Tuning a nanobody against a Deinococcus RusA nuclease

The starting design is a 115-residue nanobody that lies across helices, a strand and nearby loops of its target, a RusA family crossover junction endodeoxyribonuclease from Deinococcus. All structures and binding effects described here are computed predictions, not measurements.

Target sequence: MQTNDVIFEMVLPRRPVSYNARGRPGYRRWKDYIINHAKILWRESILEGSDYYFQIIYICHENPVDVDNIIKGVQDALVGVLYADDVNISDISAHRRFTSEKIIIEELPDKLRNELDNRQQMADTVYFRLCKSRGIGSFT

Starting nanobody: QVQLVESGGGLVQAGGSLRLSCAASGFPGPVYVMYWYRQAPGKEREWVAAINVAGDYTEYADSVKGRFTISRDNAKNTVYLQMNSLKPEDTAVYYCYVYEKLVYWGQGTQVTVSA

Numbering runs sequentially along each chain, not by an antibody scheme. The binder's CDR1 and CDR2 loops gather around the target helix bearing Asn36, His37, Ile40 and Leu41, while CDR3 follows the helix bearing Lys111, Asn114, Glu115 and Asn118. The framework also takes part, with binder Tyr37 and Trp105 resting against target Pro13. Each variant is made from, and compared with, the best design so far, called the baseline.

1. Does Ala50→Leu/Val103→Thr improve binding, or is it a liability? Prediction: It improves binding, and both mutations enter the baseline. In CDR2, Ala50 meets only target Ile40, whereas the longer leucine also reaches Asn36. In CDR3, threonine keeps valine's backbone hydrogen bonds to target Asn114 and Asn118, and trades nonpolar contacts for hydrogen bonds to Asn114 and Glu115. Its hydroxyl plausibly suits this polar helix, but the comparison cannot divide the credit between the mutations.

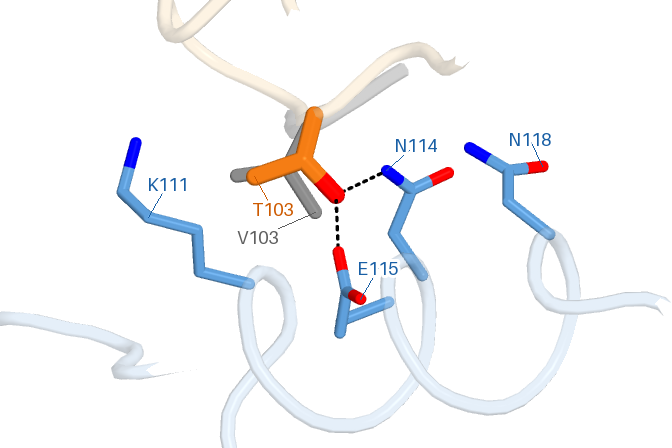
Val103→Thr beside target Lys111, Asn114, Glu115 and Asn118, with the old side chain gray, the new one orange and target residues blue. These views use one predicted model apiece and draw its polar contacts as dashes; some don't hold up in repeat predictions, and the text doesn't count them.

2. What happens to affinity when Leu50→Gln is introduced? Prediction: Affinity falls sharply, so leucine stays. Glutamine loses the contacts with target Asn36 and Ile40 and finds no lasting replacement. A polar amide is probably a poor partner for the hydrocarbon side chain of Ile40.

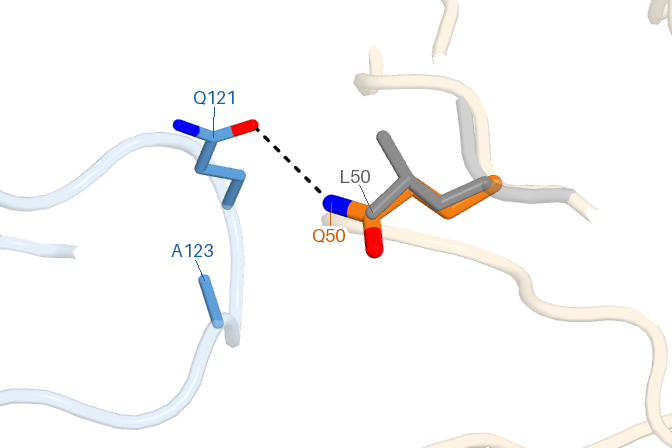
Leu50→Gln, with the old binder laid onto the new pose and target Gln121 and Ala123 drawn.

3. Would Leu50→Ala count as an affinity-maturing change? Prediction: No, it erodes affinity, and the baseline stands. Alanine loses target Asn36 and only grazes Ile40. Because Thr103 remains, this reversal isolates leucine as helpful in the present baseline, perhaps through its longer reach.

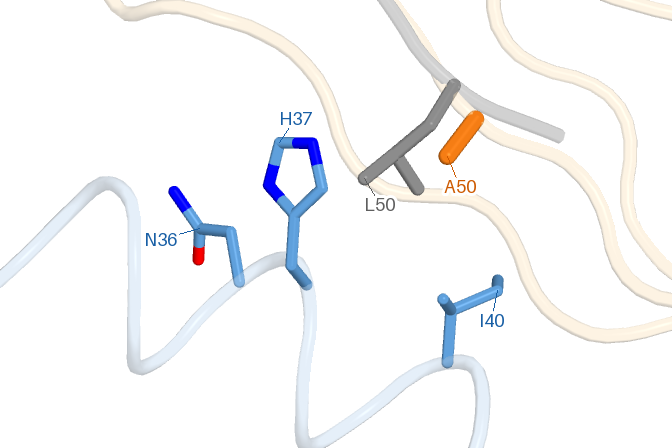
Leu50→Ala beside target Asn36, His37 and Ile40.

4. Does Tyr57→Met leave the target bound more firmly than the baseline does? Prediction: No, about as firmly, so tyrosine is kept. This CDR2 ring lies against target Lys39 and Ile40, while methionine retains only Ile40. The Lys39 contact may matter little, or new contacts elsewhere, such as binder Tyr32 with target Leu41, may offset its loss.

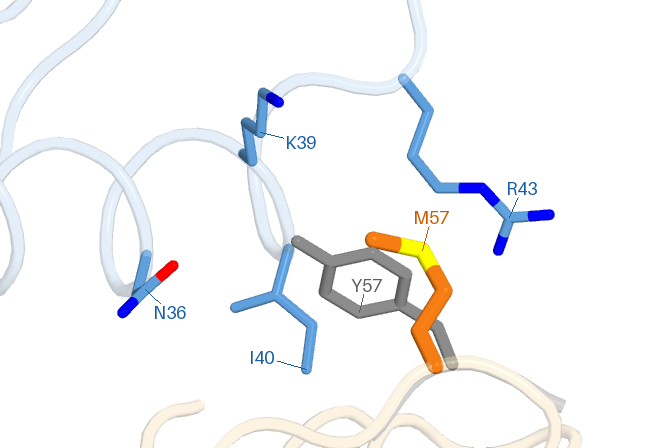
Tyr57→Met with target Asn36, Lys39, Ile40 and Arg43.

5. Is Lys101→Pro an aid to binding or a liability? Prediction: It's a severe liability and is dropped. In CDR3, the backbone of Lys101 hydrogen-bonds to target Lys111; with proline, the binder cannot be placed reliably on the target. Proline lacks an amide hydrogen and restricts the backbone, so it may distort the loop.

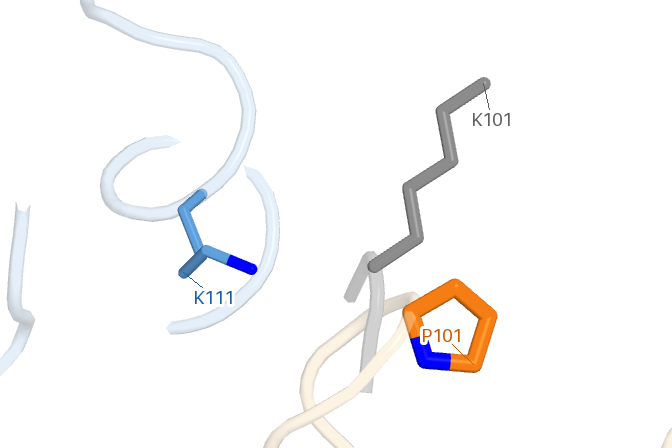
Lys101→Pro near target Lys111, with the variant laid onto the earlier design's pose.

6. How does affinity respond to Tyr99→Gln? Prediction: Affinity rises, and this variant becomes the baseline. In CDR3, Tyr99 touches target Leu41 and Lys111 and hydrogen-bonds to the backbone of Val11. Glutamine preserves all of this, settles against Met10 and Val11, and adds a hydrogen bond to Lys111. Its slim amide, both donor and acceptor, seems to fit better where the strand meets the helices, even though some contacts elsewhere are lost.

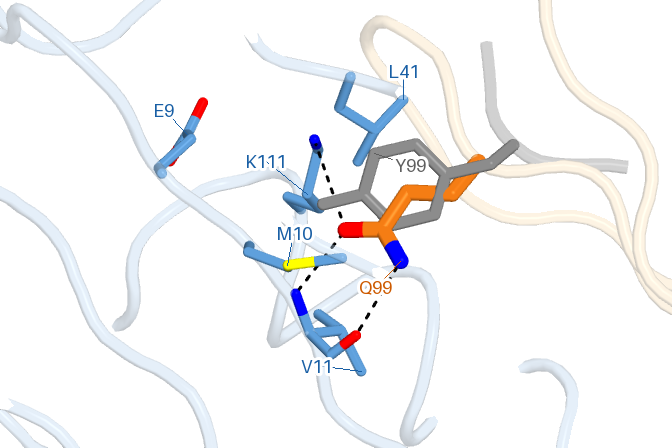
Tyr99→Gln among target Glu9, Met10, Val11, Leu41 and Lys111.

7. Would Leu50→Pro/Tyr97→Ser mature affinity? Prediction: No, it erodes affinity badly, and neither mutation is kept. In the baseline, Leu50 meets target Asn36, His37 and Ile40, and Tyr97 in CDR3 covers target Pro13. The variant has no dependable binding arrangement. Proline could disturb the binder's strand and serine could leave a gap, but their effects cannot be separated.

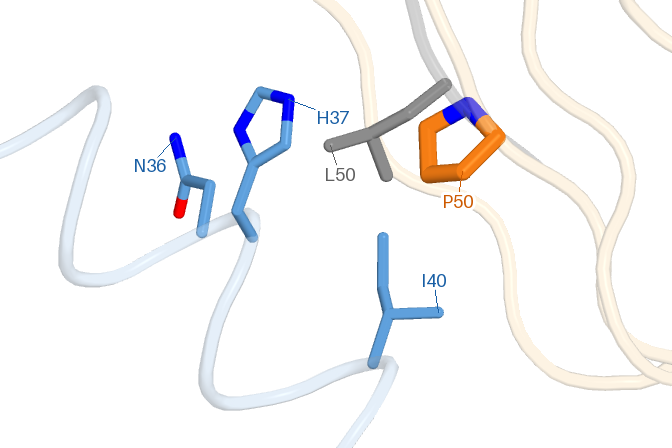
Leu50→Pro with target Asn36, His37 and Ile40.

8. Is the target held more firmly after Tyr97→Glu? Prediction: No, far less firmly, so Tyr97 remains. Tyrosine leans on target Pro13, whereas the glutamate variant finds no convincing position on the target. Aromatic rings pair well with proline, and a carboxylate would probably sacrifice that fit while bringing negative charge near target Glu115.

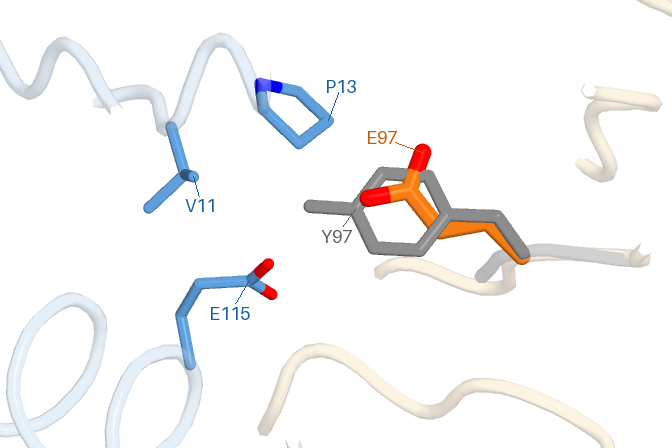
Tyr97→Glu laid onto the earlier design's pose, with target Val11, Pro13 and Glu115.

9. Does Glu59→Asn/Gln99→Trp help binding or hinder it? Prediction: It hinders binding greatly, and the baseline is unchanged. Beforehand, Glu59 in CDR2 touches target Asn36, and Gln99 bonds to target Val11 and Lys111. Afterward, the complex is too uncertain for contacts to be read. Crowding by tryptophan is a reasonable guess, though asparagine may share the blame.

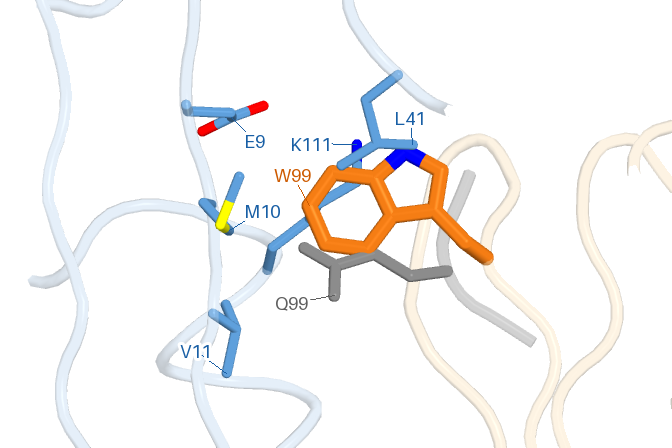
Gln99→Trp among target Glu9, Met10, Val11, Leu41 and Lys111.

10. What does Tyr32→Phe do to affinity? Prediction: Affinity holds roughly steady, and tyrosine stays. This CDR1 residue rests against target Arg43, but without the hydroxyl it makes no consistent target contact. The Arg43 contact therefore appears to contribute little.

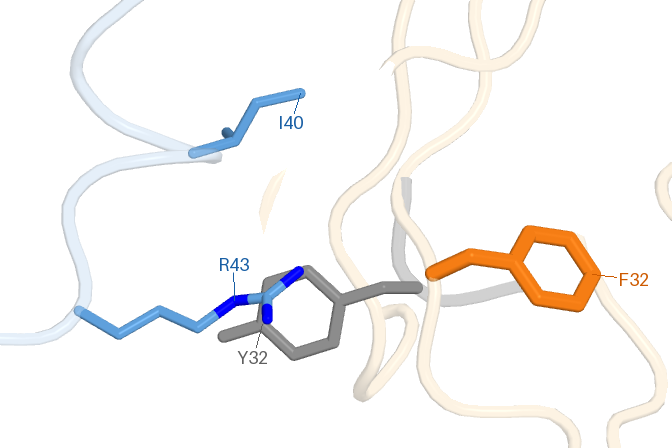
Tyr32→Phe near target Ile40 and Arg43.

11. Would Glu59→Ser be considered affinity-maturing? Prediction: No, affinity stays essentially flat, and Glu59 is retained. Serine maintains the contact with target Asn36 and adds a hydrogen bond to it. That bond may merely replace one to water, which would leave little net gain.

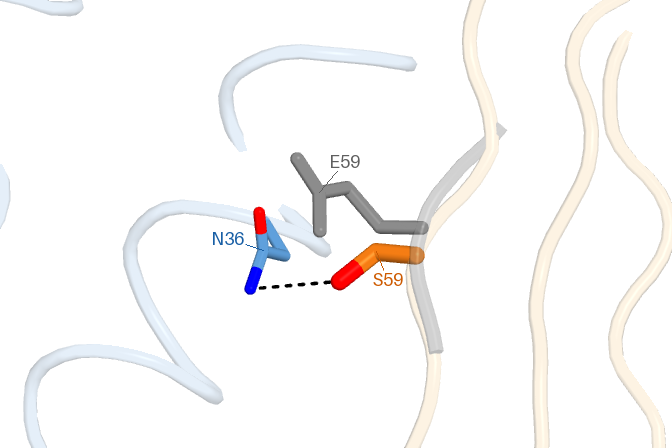
Glu59→Ser beside target Asn36.

12. Does Gln99→Leu give a firmer grip than the baseline has? Prediction: No, a much weaker one, so glutamine stays. Leucine touches only target Leu41, giving up Met10 and the hydrogen bonds to Val11 and Lys111. The two side chains are similar in size, which suggests that this site needs polar bonding as well as filling.

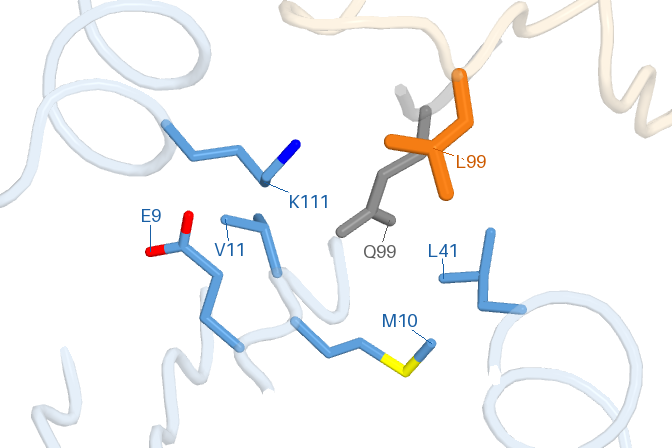
Gln99→Leu among target Glu9, Met10, Val11, Leu41 and Lys111.

13. With Gln99 now present, does Leu50→Ala improve binding, or is it a liability? Prediction: Neither; it's about neutral, and leucine is kept. Alanine loses target Asn36 and His37 but holds on to Ile40, while binder Trp47 picks up target Asn36. These contacts may explain why a mutation that is costly in variant 3 is tolerated here: the value of a side chain can depend on the rest of the binder.

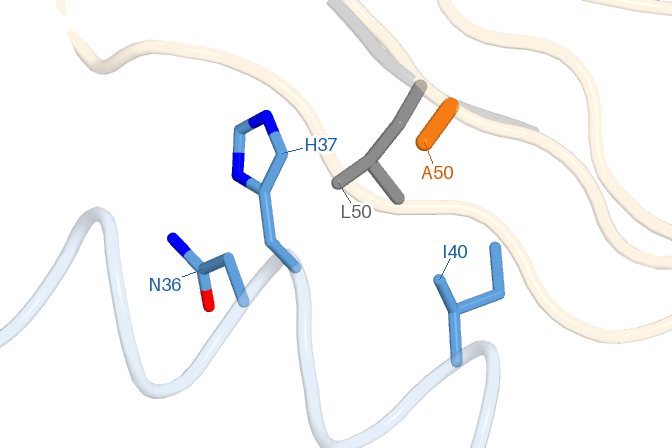
Leu50→Ala with target Asn36, His37 and Ile40.

14. What happens to affinity with Thr103→Glu? Prediction: Affinity falls steeply, and Thr103 remains. Threonine touches target Val11 and Lys111 and hydrogen-bonds to Asn114, Glu115 and Asn118. No trustworthy complex emerges with glutamate, which may be too long for the space or repelled by target Glu115.

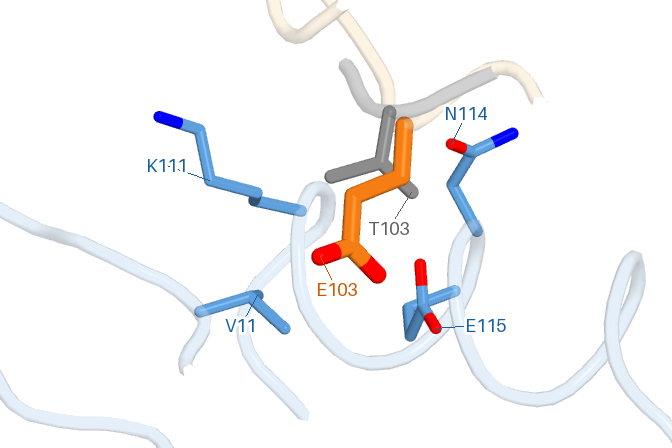
Thr103→Glu laid onto the earlier design's pose, with target Val11, Lys111, Asn114 and Glu115.

15. Would Tyr35→Phe qualify as an affinity-maturing change? Prediction: Yes, it matures affinity and joins the baseline. In CDR1, Tyr35 lies against target His37 and Ile40 and hydrogen-bonds to the His37 backbone. Phenylalanine gives up that bond, keeps both neighbors and adds Leu41; elsewhere, binder Tyr97 regains a hydrogen bond to target Glu115. The largely nonpolar patch seems to favor a plain ring over a hydroxyl that must shed water to fit.

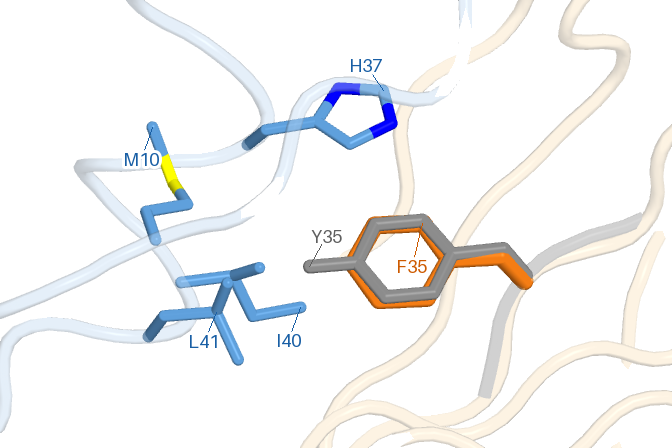
Tyr35→Phe among target Met10, His37, Ile40 and Leu41.

16. Does Tyr32→Asn leave the target more firmly bound? Prediction: No, about as firmly, and the baseline stands. The smaller asparagine loses target Arg43 without finding a stable partner, and binder Glu44 parts from target Arg15. Neither contact appears essential.

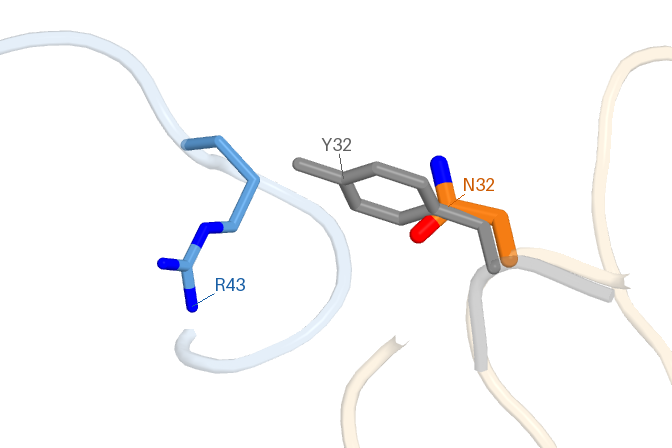
Tyr32→Asn near target Arg43.

17. Is Tyr32→Val/Leu102→Met a benefit to binding or a liability? Prediction: Neither; it's roughly neutral and is not carried forward. Valine loses target Arg43, while methionine in CDR3 keeps leucine's contact with target Asn114 and extends to Asp110. The bond from binder Tyr97 to target Glu115 also disappears. These effects may each be small, or they may cancel.

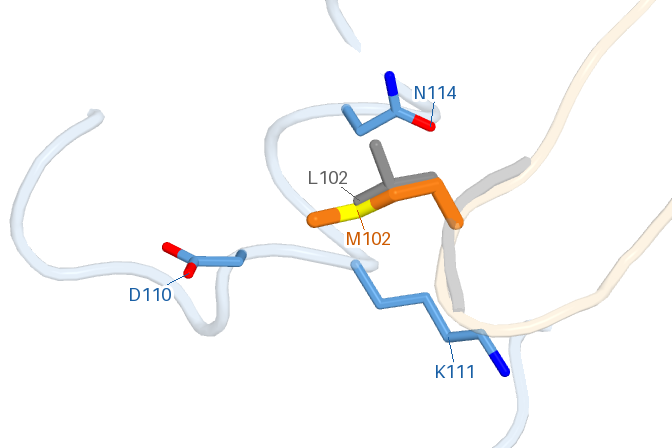
Leu102→Met beside target Asp110, Lys111 and Asn114.

The best design overall is variant 15, which carries Tyr35→Phe/Ala50→Leu/Tyr99→Gln/Val103→Thr. It is predicted to bind far better than the starting design, and its interface is modelled with confidence.

Final nanobody: QVQLVESGGGLVQAGGSLRLSCAASGFPGPVYVMFWYRQAPGKEREWVALINVAGDYTEYADSVKGRFTISRDNAKNTVYLQMNSLKPEDTAVYYCYVQEKLTYWGQGTQVTVSA

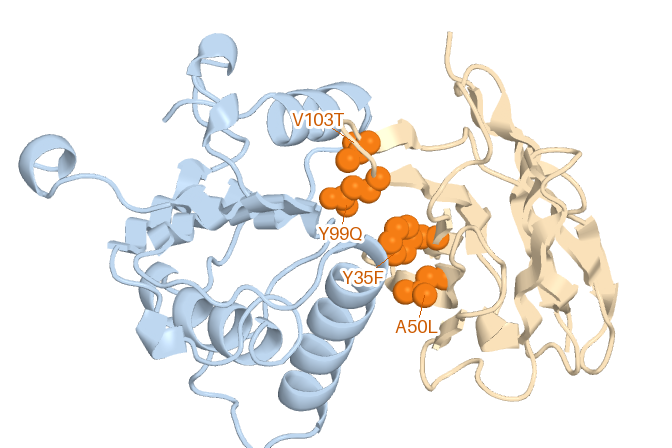
The whole final complex, with the target pale blue, the binder pale orange and side chains that differ from the start as orange spheres.

What does this target want from a binder? Against the helix carrying target Ile40 and Leu41, the predictions favor nonpolar side chains: phenylalanine at binder position 35 and leucine at 50, although alanine serves about as well there once Gln99 is present. Over target Pro13 they favor keeping binder Tyr97, alongside the untested framework residues Tyr37 and Trp105. Toward the target's strand and polar helix, they favor uncharged hydrogen-bonding groups, with binder Gln99 linking target Val11 to Lys111. Binder Thr103 fits the same pattern beside target Asn114 and Glu115, though its own benefit is never isolated.

Binder positions 32, 57, 59 and 102 tolerate some substitution without predicted gain. The predictions argue against glutamate at 97 or 103, proline at 101, glutamine at 50 and leucine at 99. Proline at 50 and tryptophan at 99 are also suspect, although each appears only alongside another mutation.